A tryptophan flanked by arginines and lysines marks a largely helical site on the target, the bacterial addiction module toxin RelE. The binder is a 65-residue minibinder that lays its first helix along this site.

Target sequence: MSDLVEVCVGKTFRVFMTKGVAKRFDKTDAKERARCRAWMMRFAEDGHELLDDTKLKNEGHFSTGDKAGTKVAVWAFKAWQLRVYGGVVPGNIFVCTEIDDSKKQNSADRDLLKAAAKKLAPYL

Starting binder: MKNLTPEKKKEYDDKAFAYYYAKFLLEEALEKGSDSEDYKEKVKKLKEDARIKREDFEKFEKENQ

The two are predicted to dock like this:
């Protein structure tokens, strides 16, 4: 928890970013990050049900890299070119653990999804 | 908004967020539609909130360009 930045708090979830993601998020296009924050707040209030795949997409399950073979669902908040990856961890908490603000990095989406899952491990 | 102080950058970000969130809630409510009085009252409040936040954000943008 000491390496997390709180983004928003809603009725159902709290949304955090790792410090690395937060630092990069702050440098993204202002209107893109404002839209992502809006989706994160909607998620914090009512979960994923009211967000279609253009705003929040379940990208599948990926290994956290532990010996037990634990897998976690990785989700992407999406606003134009901006993607913020993360997942739900115990305590109704969503942690954003990867970010992509470039079209070139979309071609490597699987590696980012795997990295996002690995970075969720400390919070499970 | 490239030349803002850190304090003004935060204010810009918070106002943009407030507007986009209010706009999204309004759009979402309008897509559902309903004849109930509770729905009509909710939409009225969402329209007013979105208007206030839009005006506040746009004023900030104009004053800081």
């Amino acid at each position: 928890m000491s390496d997390l930045v709180e983004v928003c708090v809603g009725k159902t979830f709290r949304v955090f970013m790792t410090k690395g993601v937060a630092k990069r998020f702050d440098k993204t296009d202002a209107k893109e990050r404002a839209r992502c924050r809006a989706w994160m707040m909607r998620f914090a209030e009512d979960g994923h049900e009211l967000l279609d795949d253009t705003k929040l997409k379940n990208e599948g399950h990926f290994s956290t890299g532990d010996k037990a073979g634990t897998k976690v669902a990785v989700w992407a908040f999406k606003a134009w070119q901006l993607r913020v990856y993360g997942g739900v961890v115990p305590g109704n908490i969503f942690v954003c653990t990867e970010i992509d603000d470039s079209k070139k990095q979309n071609s490597a989406d699987r590696d980012l999804l795997k990295a996002a899952a690995k970075k969720l491990a400390p919070y499970l | 908004m490239k030349n803002l102080t850190p304090e003004k950058k935060k204010e810009y970000d918070d106002k943009a967020f407030a507007y986009y969130y209010a706009k999204f809630l309004l759009e979402e409510a309008l897509e559902k539609g309903s004849d109930s009085e509770d729905y009509k009252e909710k939409v009225k409040k969402l329209k007013e909130d979105a208007r206030i936040k839009r005006e506040d954000f746009e004023k900030f943008e104009k004053e800081n360009q």

Every structure here is a prediction, and every verdict on binding is computed from those structures rather than measured. Each variant is made from, and compared with, the best design so far, called the template. Substitutions are always in the binder.

## Variant 1: D13E

Q: What does D13E, in the first helix, do to the starting design?

A: The variant is predicted to bind much more tightly and becomes the template. D13 forms a salt bridge with target R33 and a backbone hydrogen bond to R37, but lies near the like-charged D26. One methylene longer, E13 pairs with both arginines, rests against target R33 and A34, and is clear of D26. The extra reach probably suits this basic patch. Nearby, binder Y12 and F17 gain packing, while K9 lets go of target D26.

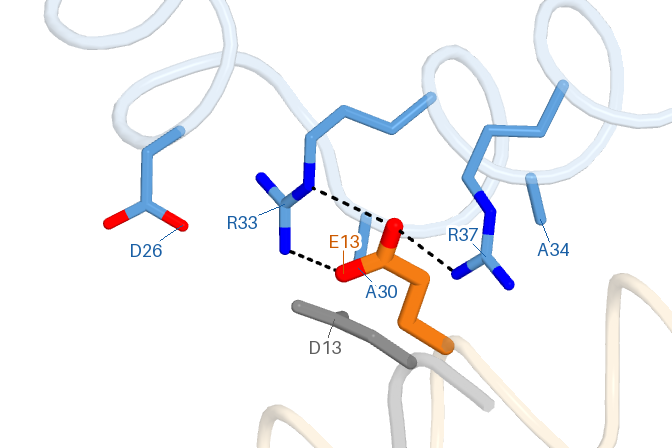
D13E, with the old side chain in gray, the new one in orange, and target D26, A30, R33, A34 and R37 in blue. Here and below, any dashes link polar atoms that lie close in one sampled model; the description keeps to bonds found in a majority of the models.

## Variant 2: K9R

Q: How does K9R, one helical turn earlier, fare?

A: It scores far below the template. K9 has no lasting target contact, whereas R9 makes a salt bridge and a backbone hydrogen bond with target D26. It also approaches the positive target R33, and binder E13 loses its packing against target A34. These costs may outweigh the new bonds in this setting.

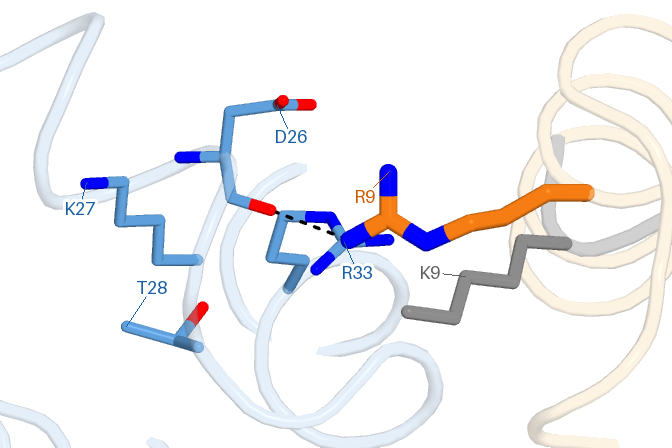
K9R beside target D26, K27, T28 and R33.

## Variant 3: F17Y

Q: What happens when F17Y adds a hydroxyl midway along the first helix?

A: The substitution is predicted to be very damaging. F17 lies against target A34, R37, A38 and M41, and with tyrosine there the binder cannot be placed reliably. That largely nonpolar patch may lack both room and a partner for the hydroxyl.

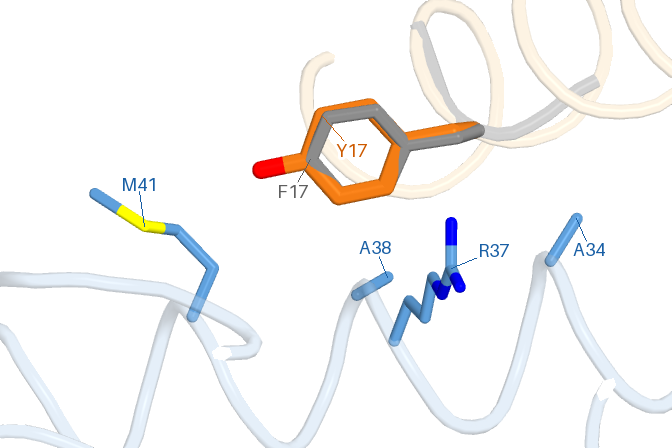
F17Y with target A34, R37, A38 and M41.

## Variant 4: E13D+F17E+E61L

Q: What is the effect of E13D+F17E+E61L, which spans both helices?

A: The predicted effect is strongly negative, and no dependable complex emerges. The variant shortens the acid that reaches target R33 and R37, replaces the ring beside target M41 with a charge, and removes the salt-bridge partner of target K31. Each could hurt, but their shares cannot be separated.

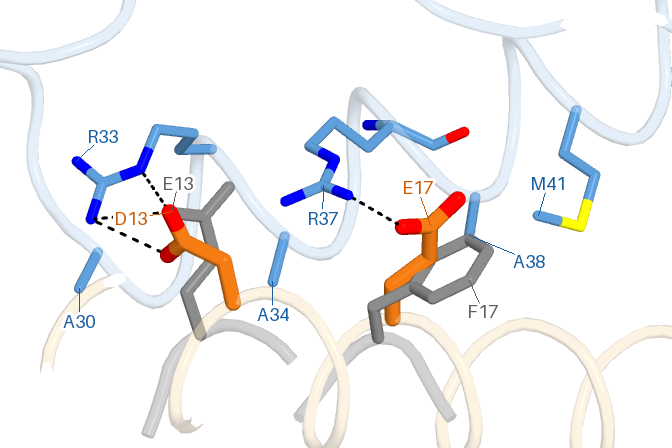
E13D+F17E near target A30, R33, A34, R37, A38 and M41.

## Variant 5: E61Y

Q: And E61Y alone, near the end of the second helix?

A: This variant is predicted to bind much more weakly. E61 forms a salt bridge with target K31, which a neutral tyrosine cannot keep. The binder's placement becomes uncertain, so the lost charge is a plausible cause, though the added bulk may matter too.

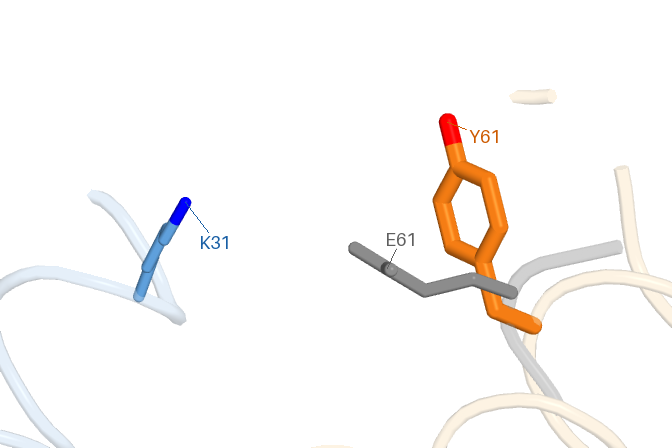
E61Y next to target K31.

## Variant 6: E28K

Q: What follows from E28K, a charge reversal late in the first helix?

A: It scores well below the template. E28 leans on target R42 and pairs with its charge. Lysine would turn that attraction into repulsion, which may be why the variant has no convincing bound arrangement.

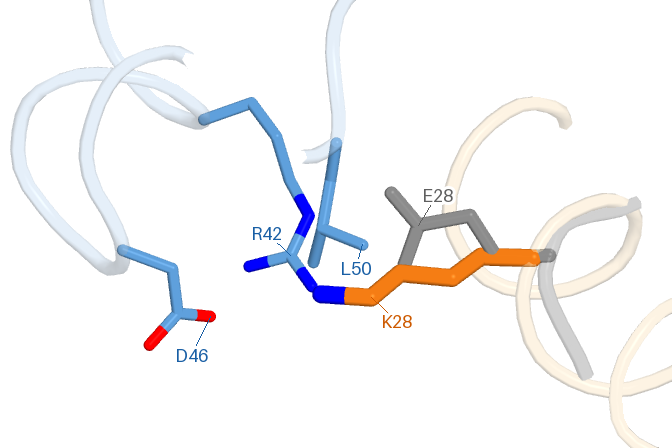
E28K laid onto the template's pose, with target R42, D46 and L50.

## Variant 7: A18N+E27I+K53Y

Q: How does the binder respond to A18N+E27I+K53Y?

A: The combination is predicted to be highly damaging, leaving the binding mode unresolved. Neither A18 and E27 in the first helix nor K53 in the second touches the target consistently, so contacts do not explain the result. An effect on the binder's own fold is one possibility.

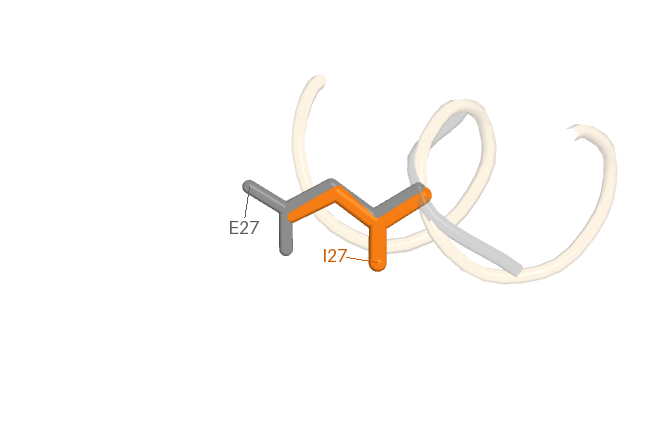
E27I laid onto the template's pose, with no target residue near enough to draw.

## Variant 8: F17W

Q: What does the larger ring of F17W do?

A: Predicted binding is far weaker, with no trustworthy placement on the target. The surface formed by target A34, R37, A38 and M41 accommodates phenylalanine, yet tyrosine and tryptophan both fare badly. Each is bigger and carries a polar group, which suggests a snug, nonpolar fit.

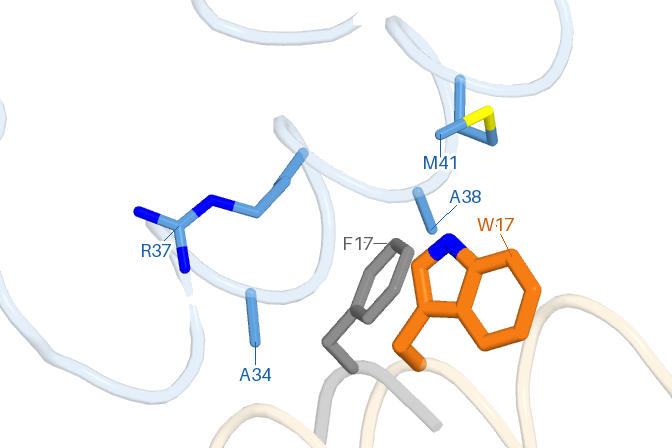
F17W among target A34, R37, A38 and M41.

## Variant 9: K10Q+F24Y+F57M

Q: Where does K10Q+F24Y+F57M land?

A: It scores far below the template. Q10 removes a positive charge near target R37 and only grazes that residue. Y24 keeps the contacts of F24 with target W39, R42, L51 and K55, adding a hydrogen bond to the L50 backbone. However, M57 loses the contact F57 has with target K31, and binder L25 and E28 stop packing against target R42. The lost packing may outweigh the gains, but no single substitution can be blamed.

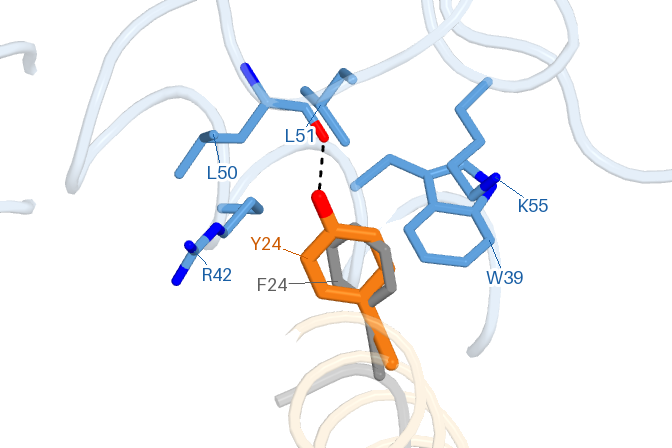
F24Y with target W39, R42, L50, L51 and K55.

## Variant 10: E13G+L25D+F57E

Q: What comes of E13G+L25D+F57E?

A: The predicted effect is large and negative, and the complex cannot be modelled with confidence. Glycine removes the side chain that pairs with target R33 and R37 and may loosen the helix. Acids replace the hydrophobic residues resting on target R42 and K31. Offering negative charge to those basic residues is apparently not enough to compensate.

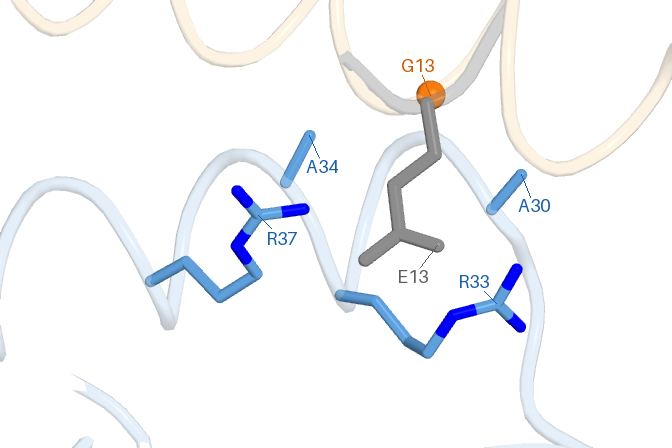
E13G laid onto the template's pose, with target A30, R33, A34 and R37.

## Variant 11: E13D+F24I+S34G

Q: How does E13D+F24I+S34G compare with the template?

A: It is predicted to bind much more weakly. D13 keeps only the salt bridge to target R33, and binder K9 returns to target D26, as in the starting design. I24 still meets target W39, R42 and K55 but misses L51. Binder position 34, in a loop, has no lasting contact either way. Undoing D13E probably contributes, given variant 1.

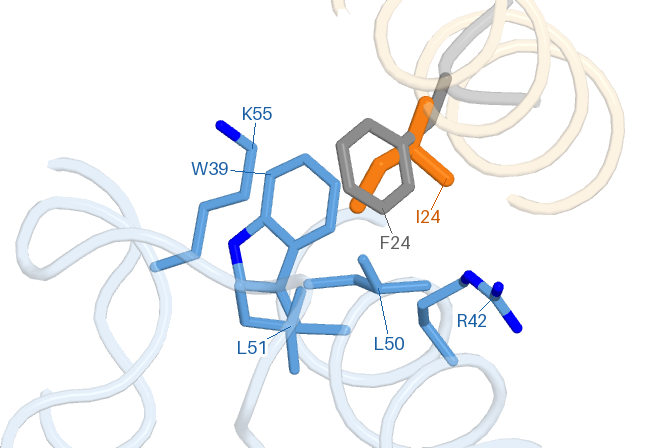
F24I beside target W39, R42, L50, L51 and K55.

## Variant 12: N3G+K9R+F24Q

Q: What is the result of N3G+K9R+F24Q?

A: The set is predicted to be advantageous, and all three substitutions enter the template. Q24 preserves the packing against target W39, R42, L51 and K55 while hydrogen bonding to K55 and the L50 backbone. Binder E27 gains a salt bridge with target K55, although F17 and E28 lose some packing and E28 nears the like-charged target D46.

Binder positions 3 (in a loop) and 9 make no persistent contact before or after, so R9 lacks the D26 pairing seen in variant 2. The flexible amide of Q24 seems the likeliest source of the gain, but no variant isolates it.

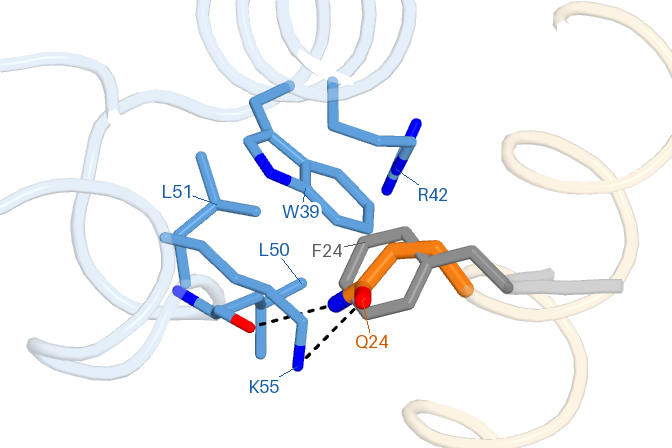
F24Q among target W39, R42, L50, L51 and K55.

## Variant 13: A50V

Q: What difference does A50V make in the second helix?

A: It is predicted to be tolerated, scoring about level with the template, and is not carried forward. Neither alanine nor valine holds a contact with the target here, which fits the unchanged outcome.

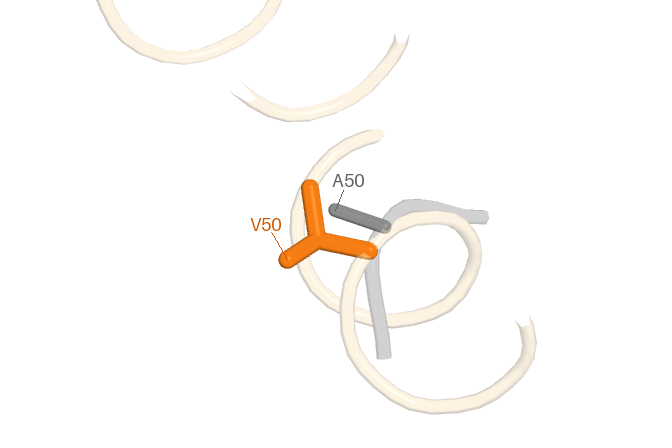
A50V, with no target residue close enough to show.

## Variant 14: Y21V

Q: What happens with Y21V in the first helix?

A: Binding is predicted to be far weaker, and the binder has no well-defined position. Y21 spans target A38, M41 and R42. Valine is probably too short to cover that stretch, and its branched side chain is also less suited to a helix.

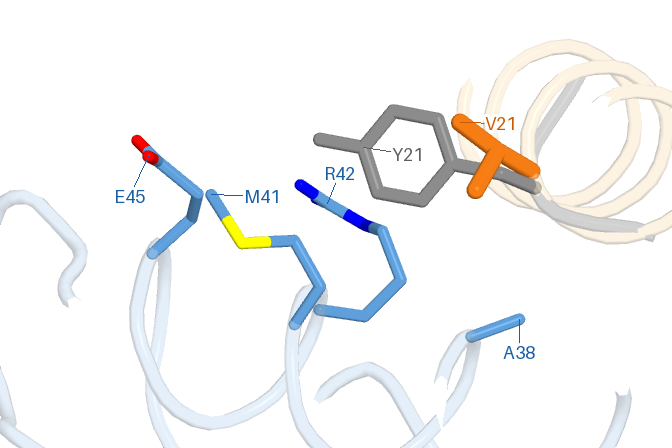
Y21V laid onto the template's pose, with target A38, M41, R42 and E45.

## Variant 15: Y12D+Y21A+E28I

Q: How does Y12D+Y21A+E28I turn out?

A: The variant scores far below the template and yields no reliable complex. It removes the ring on target A30, the ring across target A38, M41 and R42, and the acid paired with R42. This agrees with the single substitutions at binder positions 21 and 28, but says little about Y12 alone.

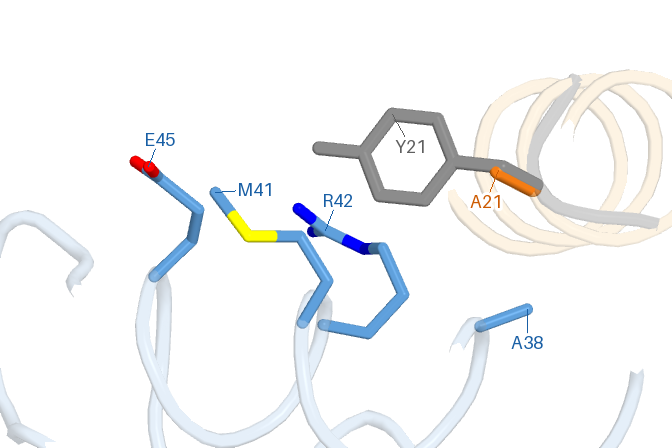
Y21A laid onto the template's pose, near target A38, M41, R42 and E45.

## Variant 16: D14Q

Q: What does D14Q, an acid-to-amide swap in the first helix, do?

A: It is predicted to bind more tightly and is kept. D14 forms a salt bridge with target R37, whereas Q14 has no regular target contact. Meanwhile, binder Y20 trades target A34 for W80. The contacts do not clearly explain the gain. With E13 already engaging R37, the neighbouring acid may be dispensable, and its removal may let the helix settle differently.

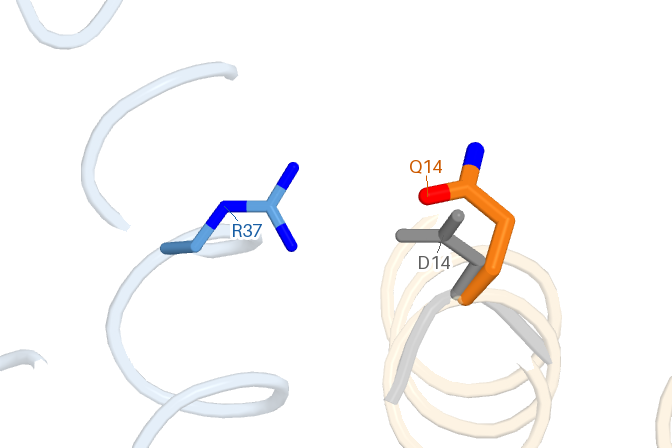
D14Q beside target R37.

## The resulting design

The best design overall is variant 16, which carries N3G+K9R+D13E+D14Q+F24Q and is predicted to bind much more tightly than the start.

Final binder: MKGLTPEKRKEYEQKAFAYYYAKQLLEEALEKGSDSEDYKEKVKKLKEDARIKREDFEKFEKENQ

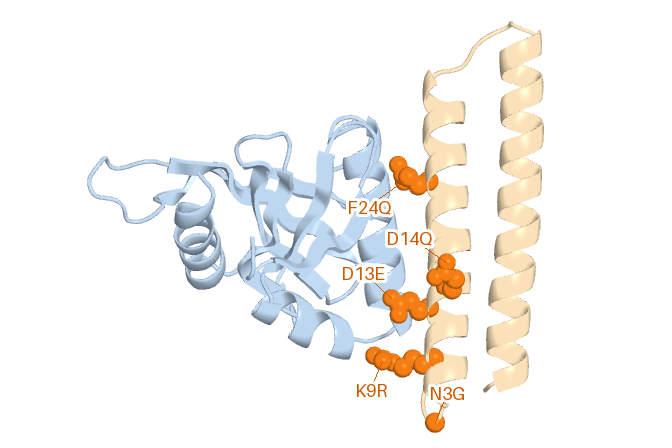
The whole final complex, with the target in pale blue, the binder in pale orange, and side chains that differ from the start as orange spheres.

## What this target wants from a binder

The predictions favor a helix with an aromatic centre and acids on either side that reach the target's basic residues. The clearest preferences are glutamate over aspartate at binder position 13, for target R33 and R37; phenylalanine at 17, against target A38 and M41; and tyrosine over valine at 21, extending to target R42. Glutamates at 28 and 61 are also favored, pairing with target R42 and K31 respectively.

Beside target W39, glutamine at 24 combines packing with hydrogen bonds, though its support comes from a combined variant. Binder Y12, Y20, L25 and F57 add packing and E27 pairs with target K55, but none is tested alone.

The predictions disfavor larger or more polar rings at 17, small side chains at 21, a positive charge at 28 and tyrosine at 61. They also caution against collecting salt bridges for their own sake: K9R alone adds one and scores far lower, while D14Q gives one up and scores higher.